The surface this binder covers on a Paenibacillus transglycosylase has two parts: strands and a loop bearing exposed hydrophobic side chains, and adjoining helices that mix nonpolar residues with lysines and arginines. The binder is a helical miniprotein of 88 residues. All structures and binding outcomes here are predictions, with no measurements behind them.

Target sequence: MKTHCDAGCQKAFEVESFKTVNLKDGIDKLCFECPHCQREYVAFYRDAEIRKLQARIRRVQRRFADPNDNHKDAAKKEAELKATIKEKMDELRARIEERERMPPSLEF

Starting binder: QKKVSEEEFEDMKKLMINVAEREGLGSKEDVEKIFNFFKEEAKKMGYYRALDEIRKRKKDNEGINVDKLFDIFEIERQELYWYFGELQ

Here is the predicted structure of the unmutated complex.
Amino acid sequence: MKTHCDAGCQKAFEVESFKTVNLKDGIDKLCFECPHCQREYVAFYRDAEIRKLQARIRRVQRRFADPNDNHKDAAKKEAELKATIKEKMDELRARIEERERMPPSLEF
Amino acid sequence: QKKVSEEEFEDMKKLMINVAEREGLGSKEDVEKIFNFFKEEAKKMGYYRALDEIRKRKKDNEGINVDKLFDIFEIERQELYWYFGELQ
């Protein structure tokens, strides 16, 4: 995947895979770094609920492999799951990044 | 089913090679052969049907666990495309 280091050195680079960092409370941070200036970019955070939703959307997407399945229903369920996952990821990201800005009484 | 551009296929190929190297699942040459077969099937029958087809086939490149390779590949592709682009 091609991207730019918009918050750092402004150079273009490729992201071949994400790094997964296990945080506390069963939360993963998926991230990548600019190879030129080492600026970190957080793609998203993921908790147990989001992992279950991502597994569910993959199962719904596999319905497209069967030409006899109801693909219209599968597409509807896929769209609903995408919206739910986006909402949960946005909520989780906001919660974690707000915690990072405040003096951490629980992190010490 | 889902339309896949040549750029998307190149990104998938790079990801699959990275997964195989990281997981010890075969040489770059063997993985490229498997990927090229998958790519040709995906152009014919669509992405999701080609995924199902590749898992049903015997391994033409002996020593590669195609199921494990594609399990990891599918998860990590979903992660990358969630951030950089939506599945359409």

At the outset, binder helix 4 lays Trp82, Tyr83 and Phe84 across the target, with helices 1 and 3 at the edges. Each trial makes several swaps in the parent sequence, meaning the best binder so far, so an outcome belongs to the whole set.

Trial 1 swaps Asn61 to Phe, Glu79 to Asp, Tyr81 to Phe and Tyr83 to Ala, and predicted affinity goes up. The shorter Asp79 keeps the salt bridge to target Arg46, while Phe81 gains contact with target Lys82. Ala83 trades target Phe32 and Ala43 for Phe44, and position 61 stays off the interface. No single cause stands out, and all four swaps enter the parent sequence.

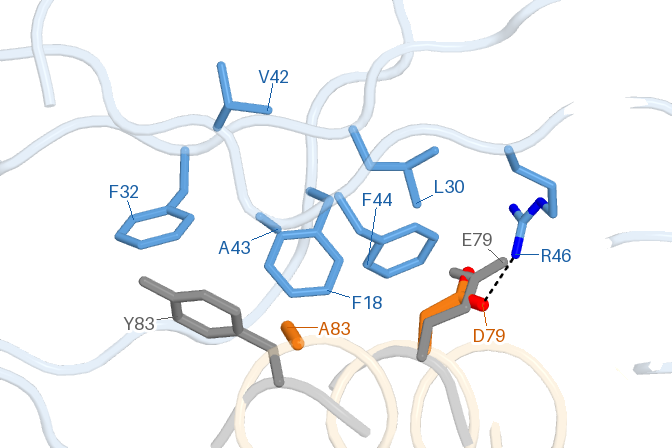
Glu79 to Asp and Tyr83 to Ala near target Phe18, Phe44 and Arg46, with old side chains gray, new ones orange and target residues blue. Here and below, any dashes link polar atoms that lie close in one sampled model; only those that persist from model to model count as bonds in the text.

With trial 2's Arg49 to Asn, Leu80 to Met and Phe81 to Glu, the modelled complex seems about as tightly bound. Met80 spreads along target Val15 through Phe18 and Asn49 hydrogen bonds to the backbone of target Ala65, but Glu81 leaves target Lys82. Gains and losses may cancel, and the parent sequence stays.

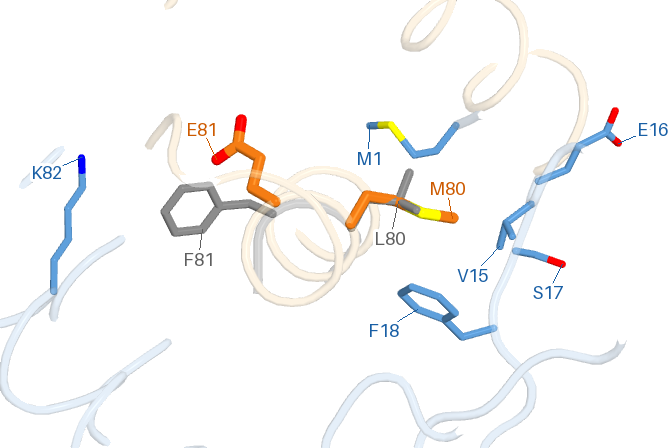
Leu80 to Met and Phe81 to Glu, with target Val15 through Phe18 and Lys82.

If the binder takes on Arg49 to Ser, Phe84 to Tyr and Gly85 to Pro in trial 3, its engagement is expected to suffer. Phe84 touched target Met1, Val15, Phe18 and Phe32, whereas Tyr84 keeps only Met1. A hydroxyl may suit that greasy patch poorly, though the neighboring proline could also constrain the backbone.

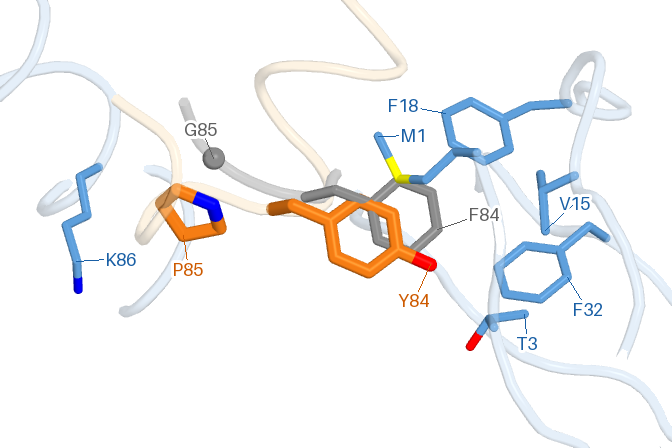
Phe84 to Tyr and Gly85 to Pro, with target Met1, Phe18 and Lys86.

Carrying Gln1 to Met, Leu15 to Met, Asn18 to Trp and Arg49 to Glu, trial 4's binder is greatly impaired in predicted binding. Trp18 rests on target Ser17 but forfeits the hydrogen bond to target Glu16. Glu49 still meets target Ala65, so any cost of reversing that charge is not evident from its contacts.

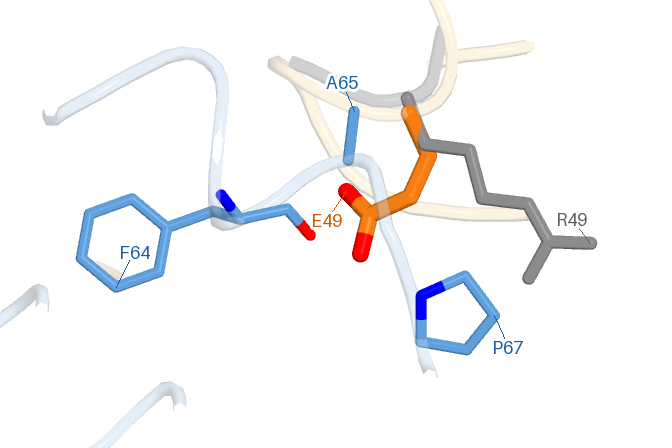
Arg49 to Glu beside target Phe64, Ala65 and Pro67.

Trial 5 examines Leu80 to Lys, Phe81 to Trp and Ala83 to Tyr. Computed binding is enhanced. Lys80 keeps leucine's contact with target Phe18 and adds hydrogen bonds to the target backbone at Val15 and Glu16, a natural role for a hydrocarbon stem with an amine tip. Trp81 reaches target Lys86 as well as Lys82, and Tyr83 recovers target Phe32 and Ala43. This becomes the parent sequence.

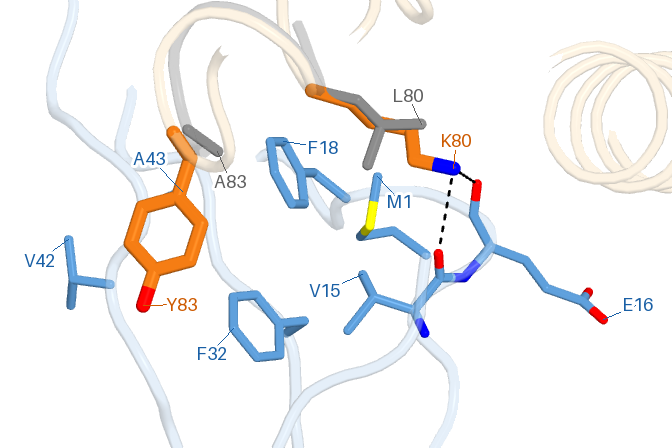
Ala83 to Tyr and Leu80 to Lys, with target Val15, Glu16, Phe18 and Phe32.

Against that parent sequence, trial 6's Lys14 to Leu, Arg49 to Trp and Tyr83 to Ile are predicted to give a poorer binder. Leu14 cannot form the salt bridge to target Glu14, Ile83 exchanges target Phe32 for Phe44, and Trp49 moves from target Ala65 to Pro67. The new nonpolar contacts apparently fail to repay the losses.

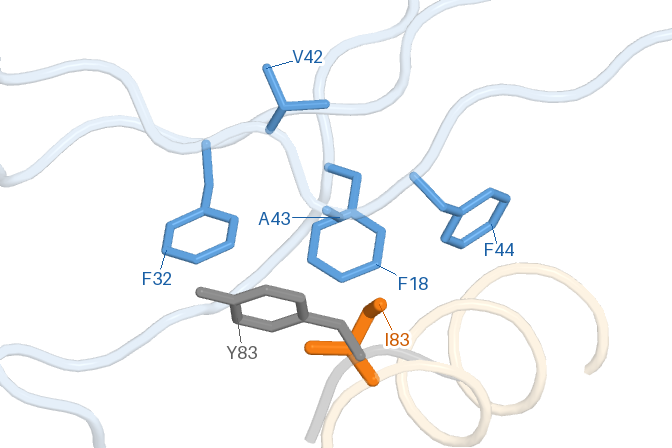
Tyr83 to Ile among target Phe18, Phe32, Ala43 and Phe44.

Trial 7 swaps Lys14 to Tyr, Trp82 to Glu, Phe84 to Met and Gln88 to Ile, and predicted affinity drops sharply. Binder Trp82 lay among target Phe44, Gln54, Ile57, Lys82, Ile85, Lys86 and Met89. Glutamate only grazes this largely nonpolar pocket, where a charge is probably unwelcome. Met84 also loses target Val15 and Phe18, and the bridge to target Glu14 goes.

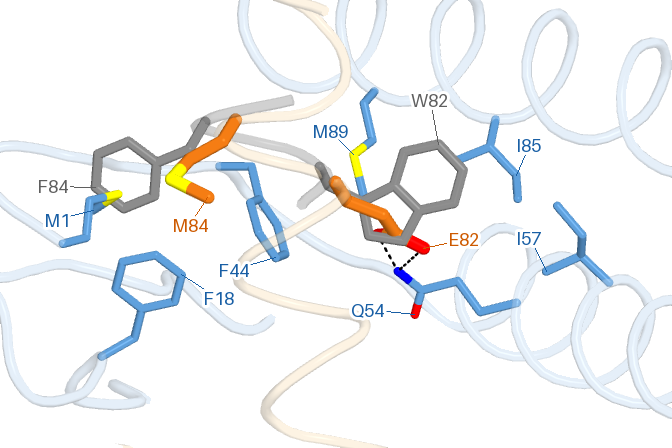
Trp82 to Glu and Phe84 to Met, with target Phe18, Phe44, Ile85 and Met89.

With Asp11 to Asn, Arg49 to Tyr and Trp82 to Asn in trial 8, the modelled complex seems more loosely bound. Asn82 merely brushes target Gln54 and looks too small for the pocket. Asn11 drops the hydrogen bond to the backbone of target Met1.

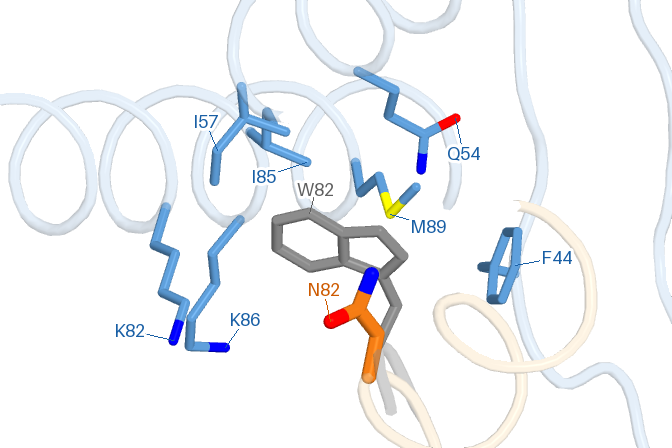
Trp82 to Asn amid target Phe44, Gln54, Ile57 and Met89.

If the binder takes on trial 9's Tyr48 to Ser, Asp79 to Glu and Trp82 to Tyr, its engagement is expected to be much weaker. Tyr82 is aromatic but misses target Ile57, Lys82 and Lys86, and Ser48 loses target Gln61. Glu79 keeps aspartate's partners, so the two shrunken side chains are the likelier causes.

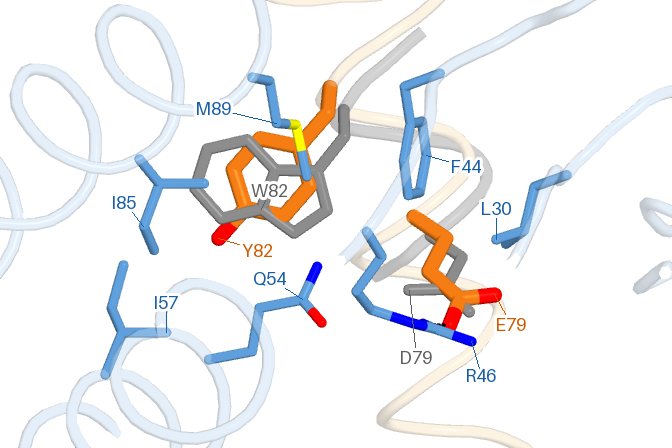
Trp82 to Tyr and Asp79 to Glu, with target Phe44, Arg46 and Ile57.

Carrying Leu15 to Arg, Arg49 to Glu and Glu76 to His, trial 10's binder falls far below the parent sequence in predicted binding. Arg15 replaces contact with target Ser17 by a hydrogen bond to the backbone of target Glu16. Binder Asp11 and Asn18 both lose their hydrogen bonds to the target, suggesting that helix 1 sits less well.

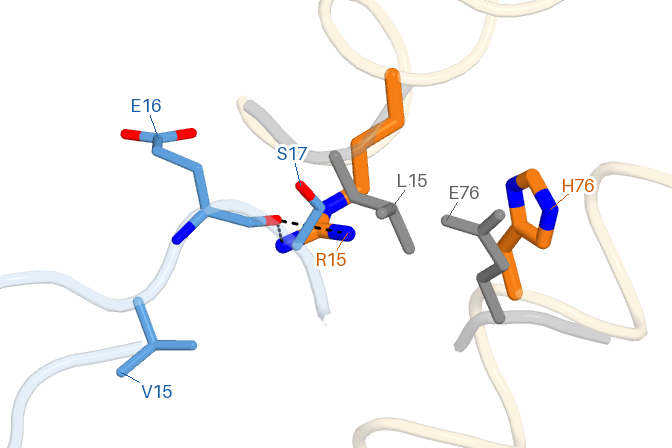
Leu15 to Arg and Glu76 to His near target Val15, Glu16 and Ser17.

Trial 11 examines Asp11 to Glu, Tyr48 to His, Asp52 to Pro and Gln88 to Met. Computed binding is diminished. Glu11 brings its negative charge close to target Glu14, whose salt bridge with binder Lys14 disappears. His48 loses target Ala65, and although Pro52 picks that contact up, proline may strain helix 3.

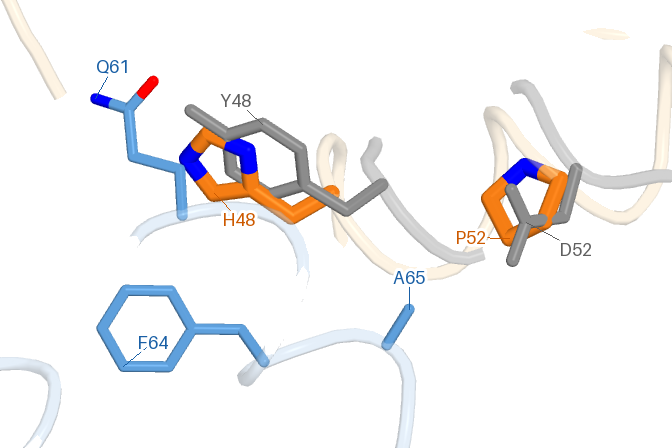
Tyr48 to His and Asp52 to Pro beside target Gln61, Phe64 and Ala65.

Against the parent sequence, trial 12's Leu15 to Met, Arg49 to Ile and Phe84 to Met are predicted to leave a weaker binder. Met15 lets go of target Ser17, and Met84 holds target Met1 without reaching Val15 or Phe18. Being hydrophobic may not be enough to replace the ring.

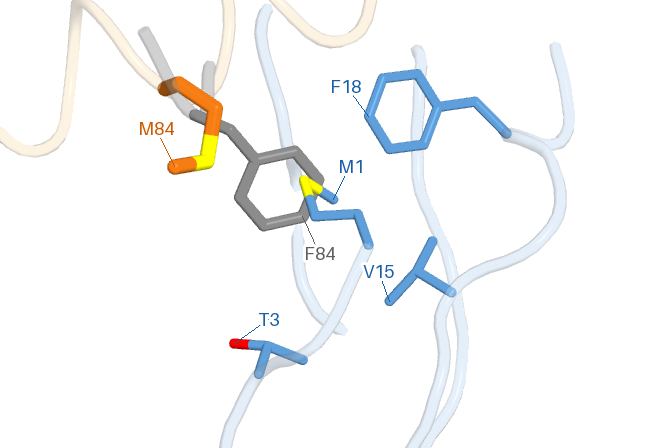
Phe84 to Met near target Met1, Val15 and Phe18.

Trial 13 swaps Asn18 to Val, Arg22 to His, Gln78 to Ser and Lys80 to Arg, and predicted affinity falls steeply. The old side chains supplied hydrogen bonds to target Val15, Glu16, Ser17, Arg58 and Gln61. The variant cannot be placed reliably on the target, so its contacts offer no explanation.

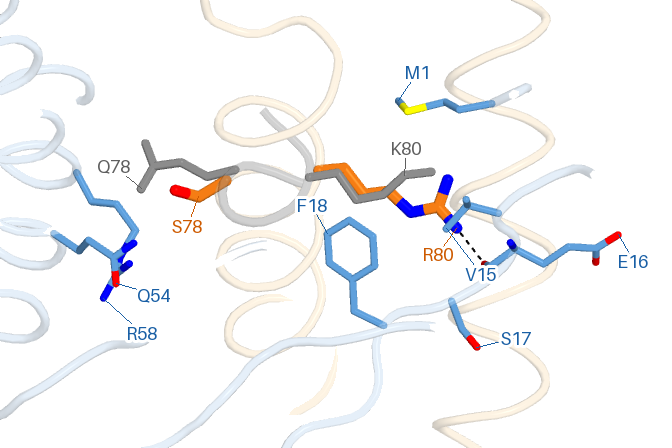
Lys80 to Arg and Gln78 to Ser, with target Val15, Glu16 and Arg58.

With Leu15 to Asn, Arg49 to Gly, Glu76 to Leu and Lys80 to Trp in trial 14, the modelled complex seems far looser. Trp80 touches more of the target but loses lysine's backbone hydrogen bonds, and helix 1 sheds polar links to target Met1, Glu14 and Ser17. Extra bulk appears a poor trade for these, and glycine may also weaken helix 3.

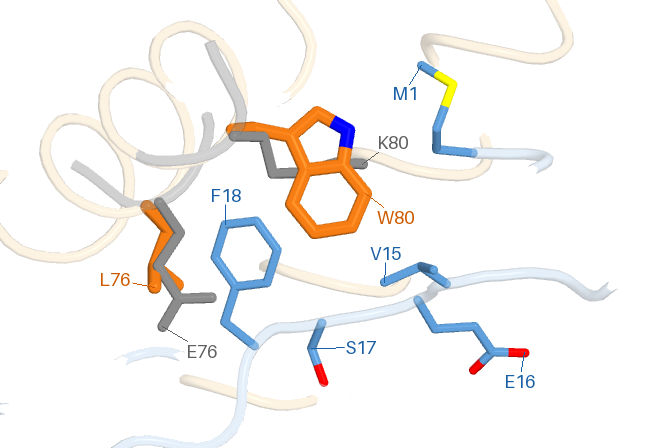
Lys80 to Trp and Glu76 to Leu, with target Met1 and Val15 through Phe18.

If the binder takes on trial 15's Lys14 to Pro, Tyr48 to Arg, Arg49 to Glu and Gln78 to Phe, its engagement is expected to be severely impaired. The whole binder repositions: Arg48 now pairs with target Glu14, and Phe78 meets target Met1 instead of Arg58 and Gln61. A proline within helix 1 and the lost polar anchors could both contribute.

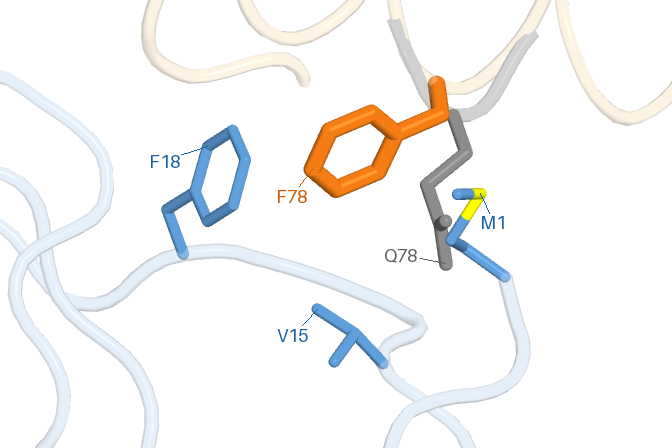
Gln78 to Phe near target Met1, Val15 and Phe18, with the old binder laid onto the new pose.

Carrying Lys14 to Asn, Arg49 to Leu, Trp82 to Tyr and Tyr83 to Phe, trial 16's binder is much worse in predicted binding. Phe83 retains tyrosine's partners, but Tyr82 keeps only target Phe44 and Met89, and Asn14 loses the salt bridge. Those losses seem the more plausible explanation.

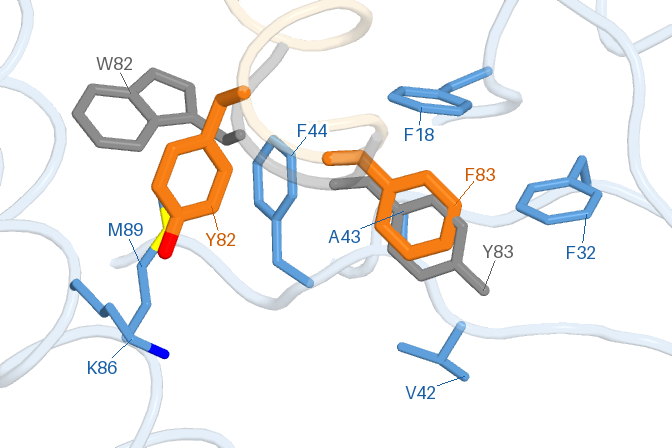
Trp82 to Tyr and Tyr83 to Phe, with target Phe18, Phe32, Phe44 and Met89.

Trial 17 examines Asp11 to Thr, Lys14 to Gln, Gln78 to Ala and Phe84 to Trp. Computed binding is reduced. Trp84 touches the same residues as phenylalanine, which points toward the missing polar bonds to target Met1, Glu14, Arg58 and Gln61.

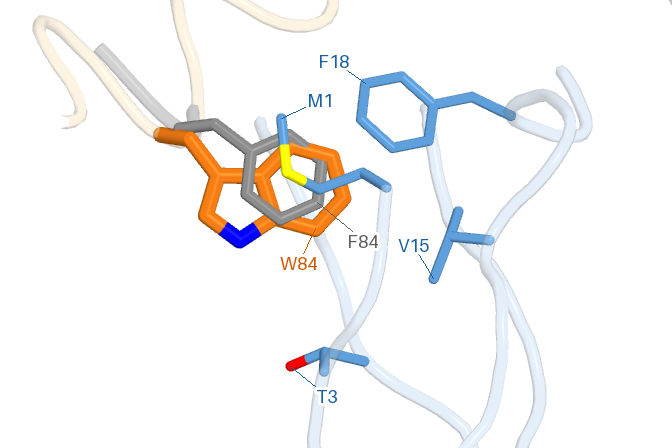
Phe84 to Trp beside target Met1, Val15 and Phe18.

Against the parent sequence, trial 18's Leu15 to Ile, Arg49 to Gln, Gln78 to Arg and Phe84 to Tyr are predicted to make a far poorer binder. Arg78 might repel target Arg58, which glutamine hydrogen bonded, but without a dependable model of the complex this is conjecture.

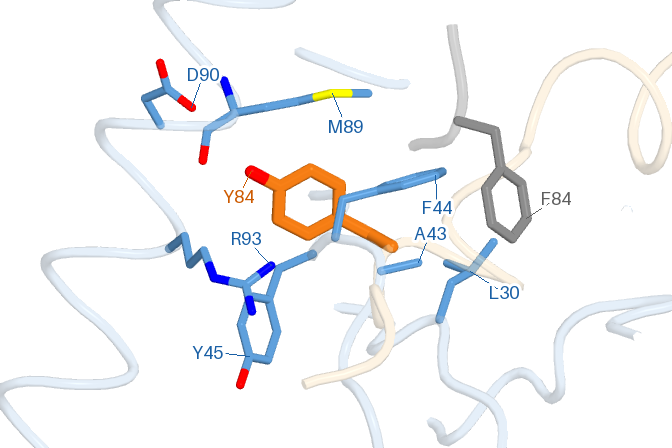
Phe84 to Tyr with target Phe44, Tyr45 and Met89, the variant laid onto the earlier design's pose.

Trial 19 swaps Ile75 to Val, Glu76 to Met and Phe84 to Glu, and predicted affinity goes far down. The shorter Val75 scarcely reaches target Arg58. Glu84 loses target Val15 and Phe18, probably because a carboxylate suits their nonpolar surface badly.

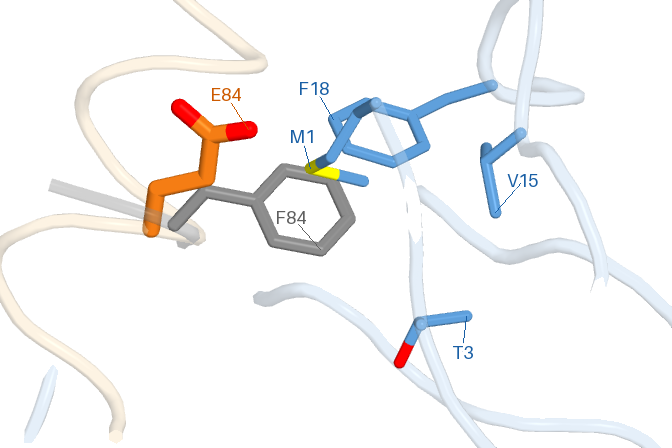
Phe84 to Glu near target Met1, Val15 and Phe18.

The best design overall comes from trial 5, with a confidently modelled interface and far better predicted binding than the start. Its net swaps are Asn61 to Phe, Glu79 to Asp, Leu80 to Lys and Tyr81 to Trp.

Final binder: QKKVSEEEFEDMKKLMINVAEREGLGSKEDVEKIFNFFKEEAKKMGYYRALDEIRKRKKDFEGINVDKLFDIFEIERQDKWWYFGELQ

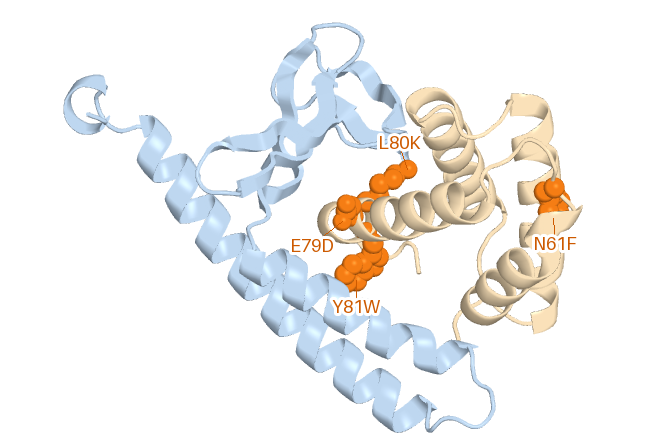
The final complex, with the target pale blue, the binder pale orange and side chains that differ from the start as orange spheres.

Bearing in mind that no swap was tested alone, the predictions favor an aromatic core on binder helix 4: Trp82 filling the pocket by target Phe44 and Met89, Phe84 against target Val15 and Phe18, and Trp81 along the target's lysines. Tyr83 completes that face, although alanine there also appeared in an improved design.

Around the core, they favor matched polar partners: Asp79 with target Arg46, Lys80 with the exposed target backbone, Gln78 with target Arg58 and Gln61, and Lys14 with target Glu14. Binder Asp11, Leu15, Asn18 and Tyr48 hold the edges. The predictions argue against smaller or charged residues at 82, polar or nonaromatic ones at 84, glutamate at 49, prolines within helices, and trading hydrogen bonds for bulk.